Scientist: The target is a chitooligosaccharide deacetylase from Hyphomicrobiales, and the binder is a 69-residue minibinder.

Target sequence: MSAPETAAPQPAAPRPAPPPPLSRRHRLFAAGFRAIAASRADLWLGPVARGRGLILTFHHVRPDRPDSYDPNGLLAITPDFLDRTLALVRRRGFEIIGLDALPARLAAGGRPFVVLTFDDGYRDNAEHAAPILRRHGAPWTLFVTSDFASGQGRLWWLELEEAIRRLDRVRVPEAGLDLPARQAREKSAAFDRVYRQLRSGPEARLLAVIADLCVEAGLAPGCMAGGLCLSWSELRSLGRDPLVTFGAHTISHPMLAKHDAAVARREIAEGRARIAAELGRPVPHLSYPVGDPTSAGPRDFALARELGFATAVTTRPGHLFAAHADHLHALPRVSVNGHHQTEAALSALLSGVPFLAWNRGRRLNVA

Starting design: MSEELRNEMRDRMLAALAEYTREMDAMLARNAADPSVTPGDELDQKIDLFYKLVESLLEIGEEAERRAQ

Folding the sequences together gives this model.
């Protein structure tokens, strides 16, 4: 929750630490969203910046849990904010459509569209998002990682978060890191340092280092999926709702670009096959895990096309334009960031204006 | 607001964005060629360029409001 409003000086004895600020990156985002609103850049630039539509990316939908150490907070929005997002999308003239309809709507033009997508298969999507989406009559796609649905696999970003929450000191000798982690600000800094270092190397090393930190912290690596992610039985129940489409999110959630083609092909093809078998329906859509340029690239886009997916989505930011019809296996998305749950931020994203700066003039963002 | 004013404000904001893009690309290219630049140095440079863009957009928006009265 927000810091206390009192201005009174604190005594010399130990005092509670203030909540850590958002990272510098997220403060920059907040400044950008405010500048767009204050300058009305969405009004002036909208005709140039807005595409034919966009795909929104969500992860967790759950009640707010204020925490001064919240490194993965960008991945979670509140149910109230999801409800307001759907209302705002419609108020701005967008039609909410299912991912199945996207290729045709992209080709045809006309009324701008929004597609709603959720990654990783979190249980809170059924508990909190589904009732809201049903109330709005909004079609949505849930991208399932088949290991997570089996109660297996590594939610390594959450494992790293919890390990650091429990530790007073974070040591990663392989990376030359030995970091204090007693206070929330130190924990946030440690998370950021370790995350960035591990993301720069092989995924096997990332998983091993995080597993070691888990063990040091008293956690079993791989223990989170059963509690956080929908089981196959729960997914079948959710799938009785005609608004729900299931997509593939691989078997084990690898950063595909860090693995050879045989591994990537197996992860994509067999992940889809497992979901189709368990849920009794075709799975024509793919979401690449993590989905940024270091995690998914042209080799993976070609694999998705070769394997016959109708669409495949990344996390590269941007709206969709007519030319994306030639890039259906590299569709960018617009992440709904939990650190920026405001109408101003969402309005800016719907305008397309932030992507003029973020993509440095690249309209399609498919590379 | 007149069509002319609207187009002028749009063009000025696009110019600010283009300048930001040029400066960012140039900075990244220089840093790639200079091993003495730390990740922290580069972040500071990014922040400076970003706030220059923010100031430009706010100035343009404020002028647009004034001229629309």
């Amino acid at each position: 929750m927000s810091a206390p409003e009192t201005a009174a000086p604190q005594p010399a004895a130990p005092r509670p630490a203030p909540p850590p600020p958002l990272s510098r990156r997220h403060r920059l985002f907040a400044a950008g969203f405010r500048a767009i609103a204050a300058s009305r850049a969405d009004l002036w630039l909208g005709p140039v910046a807005r595409g034919r539509g966009l795909i929104l990316t969500f992860h967790h939908v759950r009640p707010d849990r204020p925490d001064s150490y919240d490194p993965n907070g960008l991945l979670a929005i509140t149910p109230d904010f999801l409800d307001r997002t759907l209302a705002l999308v419609r108020r701005r003239g967008f039609e909410i459509i299912g991912l199945d309809a996207l290729p045709a709507r992209l080709a045809a033009g006309g009324r701008p569209f929004v597609v709603l997508t959720f990654d990783d298969g979190y249980r809170d999507n059924a508990e909190h998002a589904a009732p809201i989406l049903r109330r709005h009559g909004a079609p949505w796609t849930l991208f399932v990682t088949s290991d997570f649905a089996s109660g297996q696999g590594r939610l390594w970003w959450l494992e790293l978060e919890e390990a650091i929450r429990r530790l007073d000191r974070v040591r990663v000798p392989e990376a030359g890191l030995d970091l204090p982690a007693r206070q929330a600000r130190e924990k946030s800094a440690a998370f950021d340092r370790v995350y960035r270092q591990l993301r720069s190397g092989p995924e096997a090393r990332l998983l091993a280092v995080i597993a070691d930190l888990c063990v040091e912290a008293g956690l079993a690596p791989g223990c989170m999926a059963g509690g956080l992610c929908l089981s196959w039985s729960e997914l079948r129940s959710l799938g009785r709702d005609p608004l729900v489409t299931f997509g593939a999110h691989t078997i084990s959630h690898p950063m595909l670009a860090k693995h050879d083609a045989a591994v990537a092909r197996r992860e994509i093809a067999e992940g889809r096959a497992r979901i189709a078998a368990e849920l009794g329906r075709p799975v024509p859509h793919l979401s690449y895990p993590v989905g940024d340029p270091t995690s998914a690239g042209p080799r993976d886009f070609a694999l998705a096309r070769e394997l016959g997916f109708a669409t495949a989505v990344t996390t590269r930011p941007g709206h969709l334009f007519a030319a994306h019809a030639d890039h259906l296996h590299a569709l960018p998305r617009v992440s709904v960031n939990g650190h920026h749950q405001t109408e101003a931020a969402l309005s800016a994203l719907l305008s397309g204006v932030p992507f003029l700066a973020w993509n440095r003039g690249r309209r399609l963002n498919v590379a | 607001m007149s069509e002319e004013l609207r187009n002028e404000m749009r063009d000025r904001m696009l110019a600010a964005l283009a300048e930001y893009t040029r400066e960012m690309d140039a900075m990244l290219a220089r840093n790639a060629a200079d091993p003495s630049v730390t990740p922290g140095d580069e972040l500071d440079q990014k922040i400076d360029l970003f706030y220059k863009l923010v100031e430009s957009l706010l100035e343009i928006g404020e002028e647009a409001e004034r001229r629309a009265q």

How does this design sit on the target?

Colleague: The structures are models, and every effect on binding comes from a calculated interface score, with no measurement behind it. The binder lays two helices against a largely hydrophobic surface. Around the first helix, binder M1, R6, M9, R10 and M13 gather at target W44, while L17 and Y20 reach target L356 and A357. On the second, binder I47, F50, Y51, V54 and L58 follow the target helix from L28 to A38. Binder D25 forms a salt bridge with target R360, and binder D44 forms another with target R24.

Scientist: What does V54L do?

Colleague: It is predicted to boost binding. In the second helix, valine meets only target A35, whereas leucine also reaches A31 and G32. Such small target residues leave room, which the longer side chain probably fills. Binder R6 loses its contact with target W44, and binder R10 its hydrogen bond to that residue's backbone, but the design still becomes the running best.

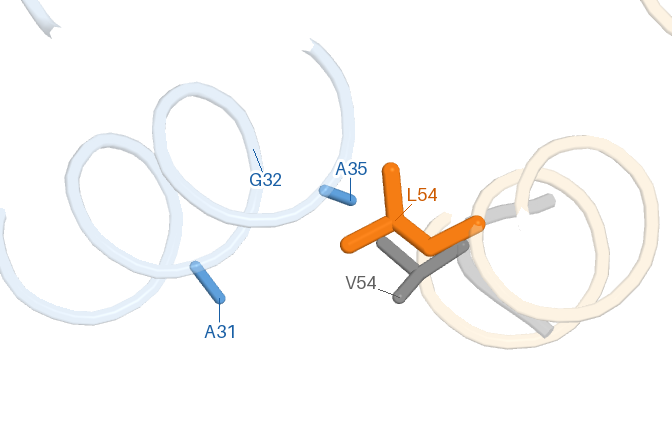
V54L beside target A31, G32 and A35, with the old side chain gray, the new one orange and target residues blue. In every panel, a dashed line is a polar contact in that particular model; the text counts only contacts that most of the models share.

Scientist: How about L28M, in the binder's first helix?

Colleague: The score is essentially unchanged. Leucine and methionine both just graze target R360, so this position seems peripheral. Binder R6 regains target W44 without evident benefit, and the edit is not kept.

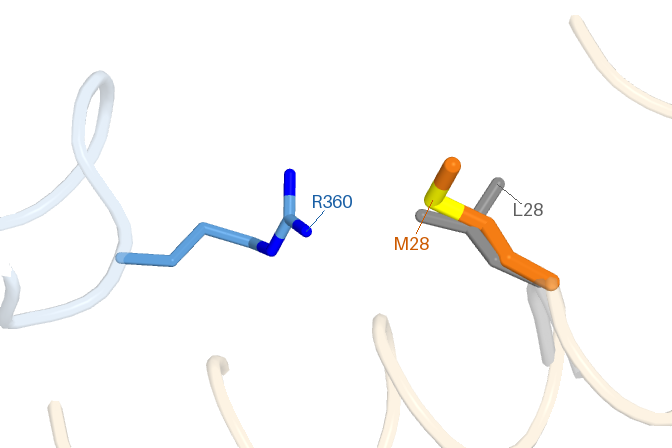
L28M with target R360.

Scientist: And L57F?

Colleague: It comes out far behind in the prediction. The leucine, in the second helix, only brushes target S39, and the phenylalanine variant cannot be placed reliably on the target. The ring may be hard to accommodate in this design, but there are no new contacts to confirm that.

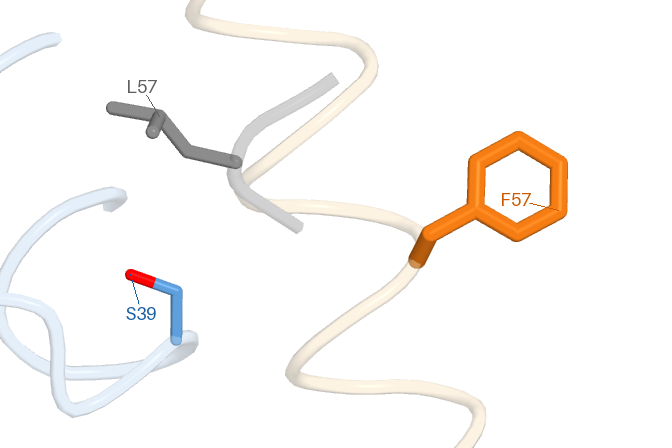
L57F near target S39, overlaid on the earlier pose.

Scientist: What happens with D25N+L43F+A64G?

Colleague: That design is far inferior by the score. In the running best, binder D25 pairs with target R360, binder L43 lies against target R24, and binder A64 touches target W44. The variant has no dependable binding arrangement. Asparagine lacks the charge for a salt bridge, which is one possible cause, but the edits cannot be separated here.

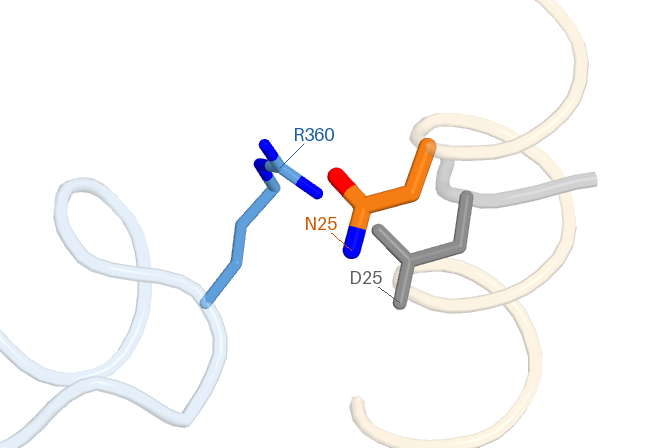
D25N near target R360, overlaid on the earlier pose.

Scientist: What does Y51F give?

Colleague: It is expected to reduce affinity sharply. Both rings rest on target L28 and A31 from the second helix, and binder R6 even recovers target W44. The only chemical difference is the tyrosine hydroxyl, and the contacts do not explain why losing it costs so much. Tyrosine stays.

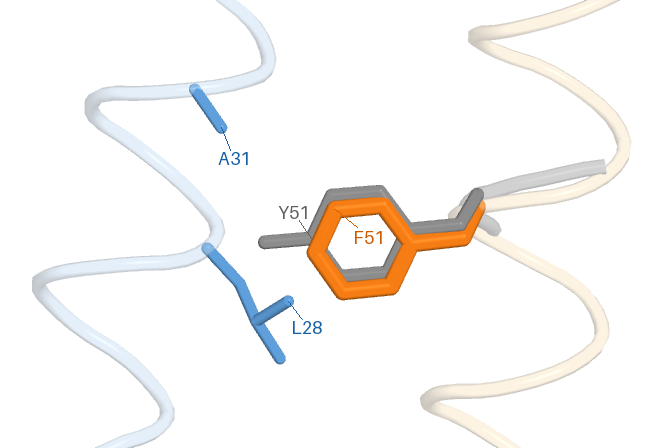
Y51F with target L28 and A31.

Scientist: How does Y20F+D25G+D44T fare?

Colleague: It is predicted to diminish binding greatly. Binder Y20 normally covers target A357, and the aspartates pair with target R360 and R24. The variant's position is too uncertain to read. It gives up both acidic partners and puts a flexible glycine in the first helix, and either could contribute.

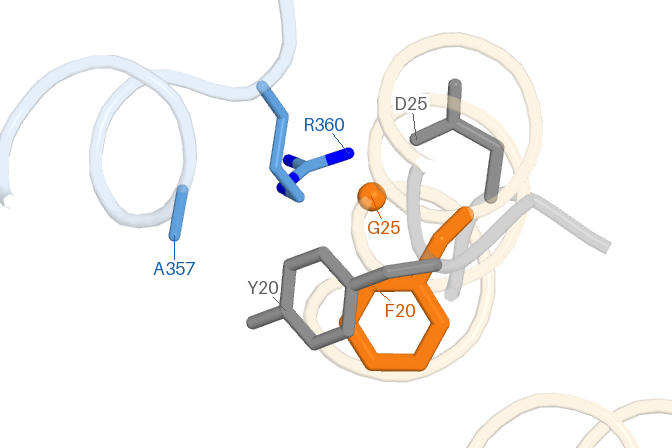
Y20F and D25G near target A357 and R360, overlaid on the earlier pose.

Scientist: And R10D+T21I+D25E?

Colleague: This falls well behind in the prediction. Binder R10 lies against target W44, while T21 and D25 meet target R360, and the variant finds no convincing fit. Glutamate keeps the negative charge at 25 but changes its reach, and aspartate at 10 lacks arginine's long stem for lying along a ring. No single edit can be blamed.

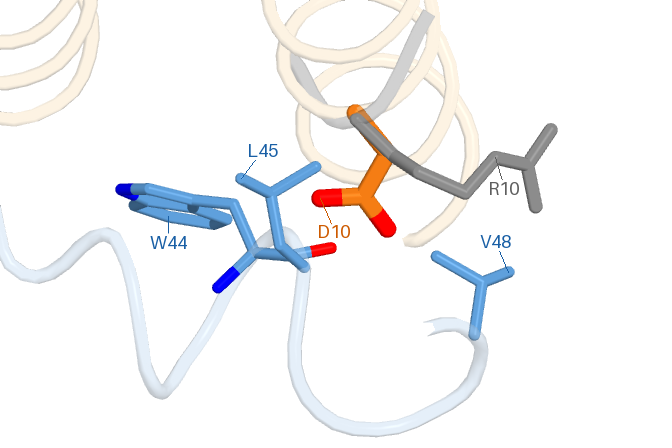
R10D near target W44, L45 and V48, overlaid on the earlier pose.

Scientist: What about M1Y+M9P+D25G?

Colleague: By the score, it is markedly inferior. Both methionines touch target W44, and D25 supplies the bridge to target R360. No trustworthy complex emerges with the replacements. Proline and glycine both tend to destabilize the middle of a helix, so the first helix itself may suffer, along with its contacts.

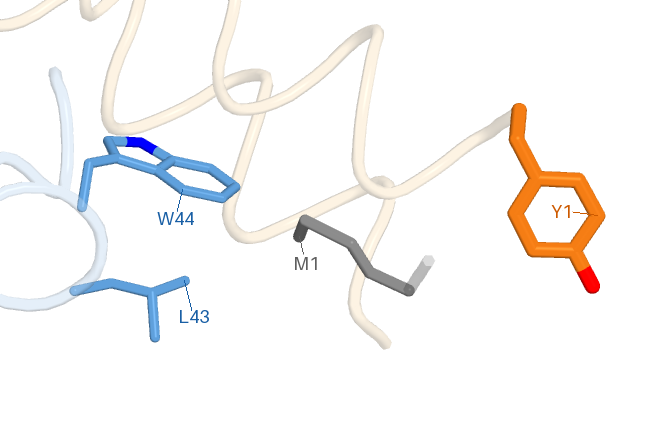
M1Y near target L43 and W44, overlaid on the earlier pose.

Scientist: What is the effect of M13L?

Colleague: A large drop in affinity is expected. From the first helix, methionine reaches target A41, W44 and L45, while the leucine variant has no reliable placement. Both residues are hydrophobic, so I infer that shape matters: a slender, unbranched chain may fit where a branched one cannot.

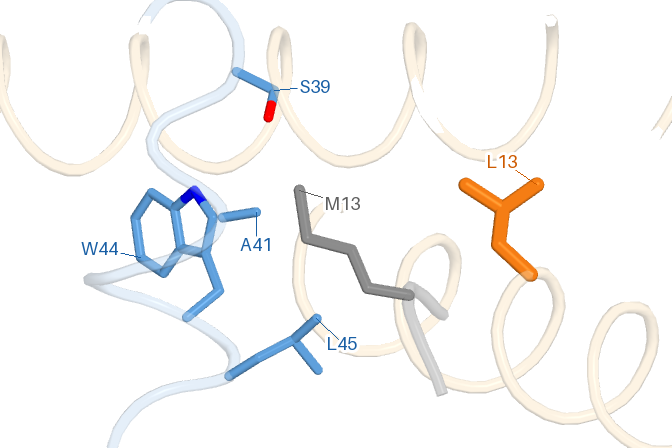
M13L near target S39, A41, W44 and L45, overlaid on the earlier pose.

Scientist: How does L43F+K46A+A64G do?

Colleague: It is superior by the score. Binder F43 keeps leucine's contact with target R24 and adds P20, in a proline-rich loop. Neither lysine nor alanine at 46 consistently touches the target, and glycine at 64 has only a faint contact with target W44. Elsewhere, binder M1 gains target L43 and binder L58 gains target S39. An aromatic ring suits proline and arginine surfaces, though its contribution is not isolated.

This becomes the running best. Since L43F and A64G also appeared with D25N, suspicion for that earlier loss shifts toward D25N, although K46A differs too.

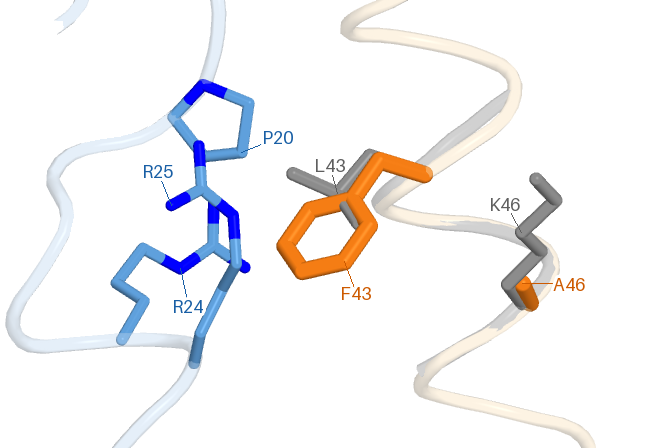
L43F and K46A near target P20, R24 and R25, with the old binder overlaid on the new pose.

Scientist: And M9A+M13V+E65R?

Colleague: The prediction puts it far behind. In the running best, binder M9 touches target W44, M13 spans target A41, W44 and L45, and E65 forms a salt bridge with target R40. The variant cannot be positioned with any certainty. Shortening the methionines probably strips cover from the tryptophan, and arginine at 65 would face a like charge. The result agrees with M13L, without singling out position 13.

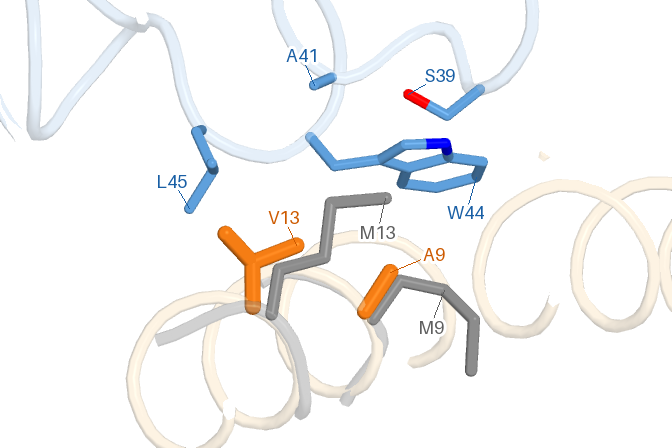
M13V and M9A near target S39, A41, W44 and L45, overlaid on the earlier pose.

Scientist: What comes of L14M+P39K+F43Y?

Colleague: It comes out about level. Binder M14 keeps target L45 but loses V48, and K39 gives up proline's light touch on target A17. Tyrosine at 43 loses target P20 and only skims R24. The contacts do not explain why this thinner interface does as well. None of these edits carries forward.

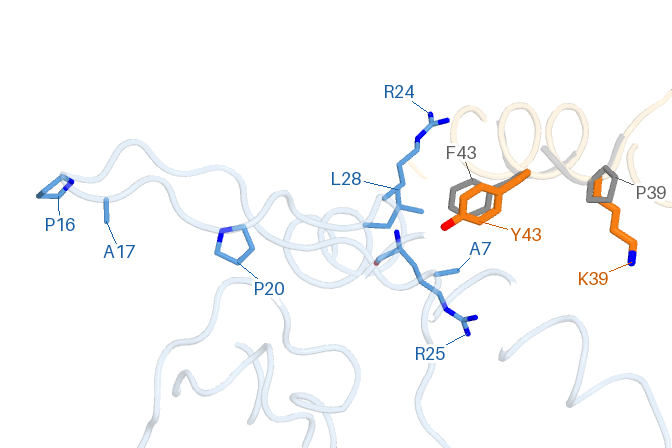
F43Y and P39K near target P16, A17, P20, R24, R25 and L28.

Scientist: How about F43W?

Colleague: Predicted binding hardly moves. Phenylalanine meets target P20 and R24, whereas tryptophan lies along P18 through P21, reaches R196 and hydrogen-bonds to the backbone of P19. Binder E42 also gains a salt bridge with target R15. Leaving R24 may offset those gains, or contacts with a possibly mobile loop may be worth little. Phenylalanine stays.

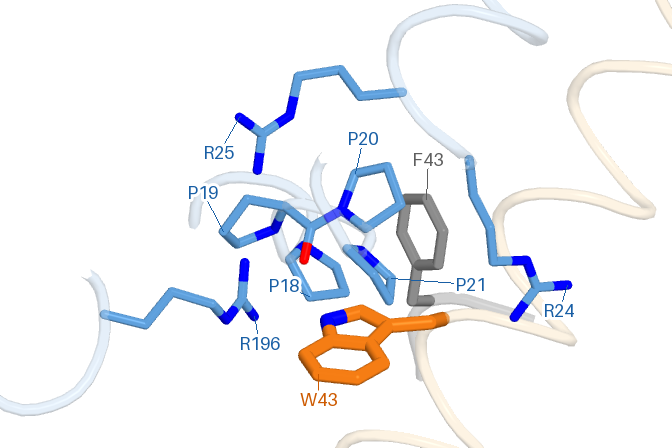
F43W with target P18, P19, P20, P21, R24, R25 and R196.

Scientist: What does L17F+I47M+L57E do?

Colleague: It is expected to reduce affinity substantially. Binder L17 sits among target L45, L356 and A357, I47 rests on target L28, and L57 brushes target S39. The variant's arrangement is unresolved. A ring at 17 might crowd its neighbours, and glutamate at 57 would bring charge near a hydrophobic surface, but these are guesses.

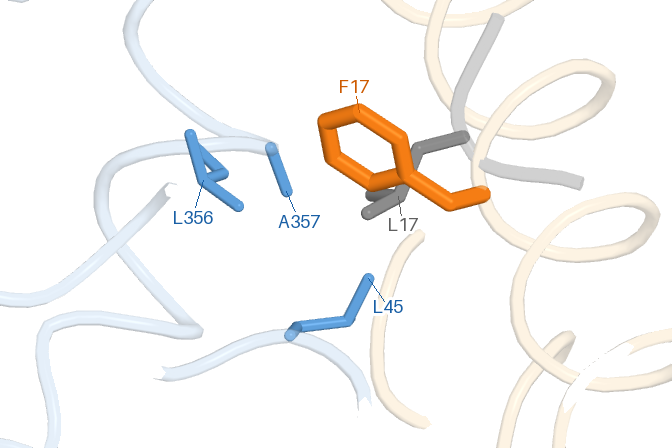
L17F near target L45, L356 and A357.

Scientist: And L58K?

Colleague: It is inferior by the score. In the second helix, leucine covers target A35, A38 and S39, while lysine keeps only a glancing contact with S39. The alanines offer nothing to a charged side chain, so lost hydrophobic contact is the likely cost. Leucine stays.

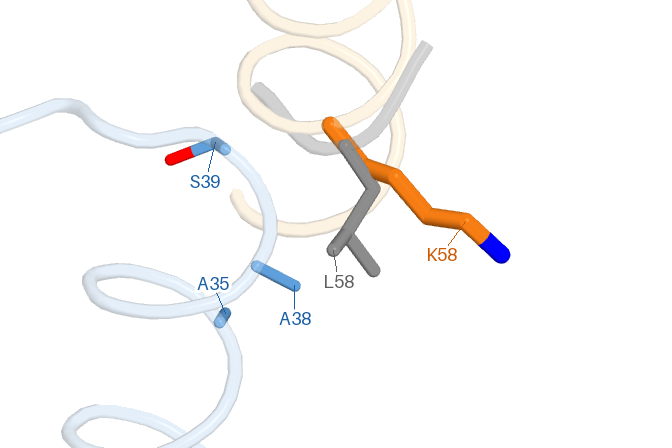
L58K with target A35, A38 and S39.

Scientist: What happens with M1P+L17V+L57F?

Colleague: The combination is expected to enhance affinity. Binder P1 keeps target W44 but loses target L43, and V17 keeps target L356 while releasing L45 and A357. Binder F57 now lies against target A41 and L45, where leucine only brushed S39. Binder L58 loses target S39.

L57F alone did very poorly, so its setting evidently matters. Target L45 passes from binder position 17 to 57, suggesting that the smaller valine makes room for the ring. That is unproven, because M1P and the earlier L43F+K46A+A64G are also present. This design becomes the running best.

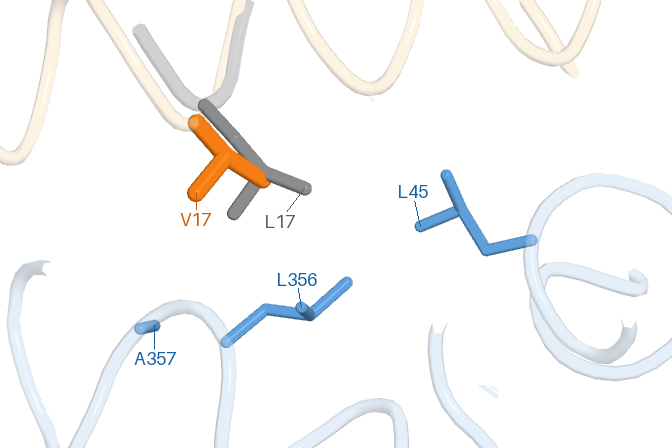
L17V with target L45, L356 and A357.

Scientist: How does G61Y fare?

Colleague: Binding is predicted to diminish steeply. The glycine, in the second helix, lies close to target S39 and W44 with little contact, and the tyrosine variant yields no credible complex. There is probably too little space for a large ring, so glycine stays.

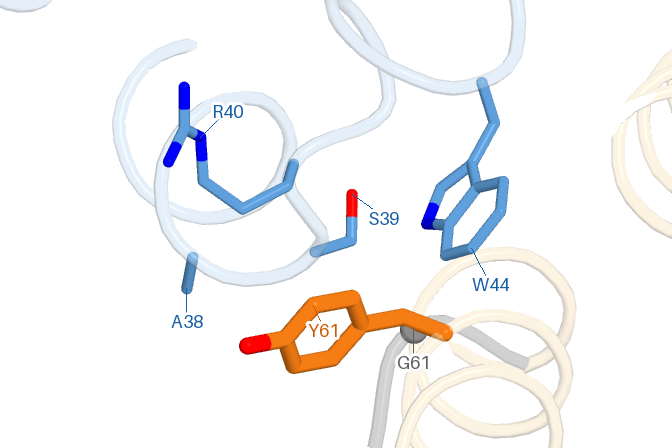
G61Y near target A38, S39, R40 and W44, overlaid on the earlier pose.

Scientist: Which design is best overall?

Colleague: The one carrying M1P+L17V+L43F+K46A+V54L+L57F+A64G. It is far superior to the start by the score, and its interface is predicted with confidence.

Final design: PSEELRNEMRDRMLAAVAEYTREMDAMLARNAADPSVTPGDEFDQAIDLFYKLLESFLEIGEEGERRAQ

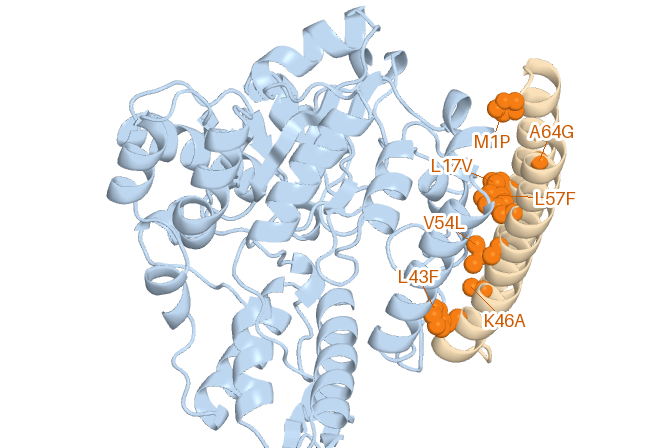
The whole final complex, with the target pale blue, the binder pale orange and side chains that differ from the start as orange spheres.

Scientist: So what does this target want from a binder?

Colleague: The predictions favor hydrophobic side chains closely matched to the available space. Around target A41, W44 and L45, that means methionine at binder 13, supported by M9, L14 and F57, with the smaller V17 against target L356. Along the target helix from L28 to A38, they favor leucine at binder 54 and 58 and tyrosine at 51, alongside I47 and F50. At binder 43, by the proline-rich loop, phenylalanine serves and tryptophan adds no advantage.

They also favor keeping binder D25 and D44 opposite target R360 and R24, though those aspartates changed only alongside other edits. The things to avoid are leucine at binder 13, phenylalanine at 51, lysine at 58, a bulky ring at 61 and probably helix breakers within the first helix. A ring at 57 is favored only in the right company, so it is best judged together with its neighbours.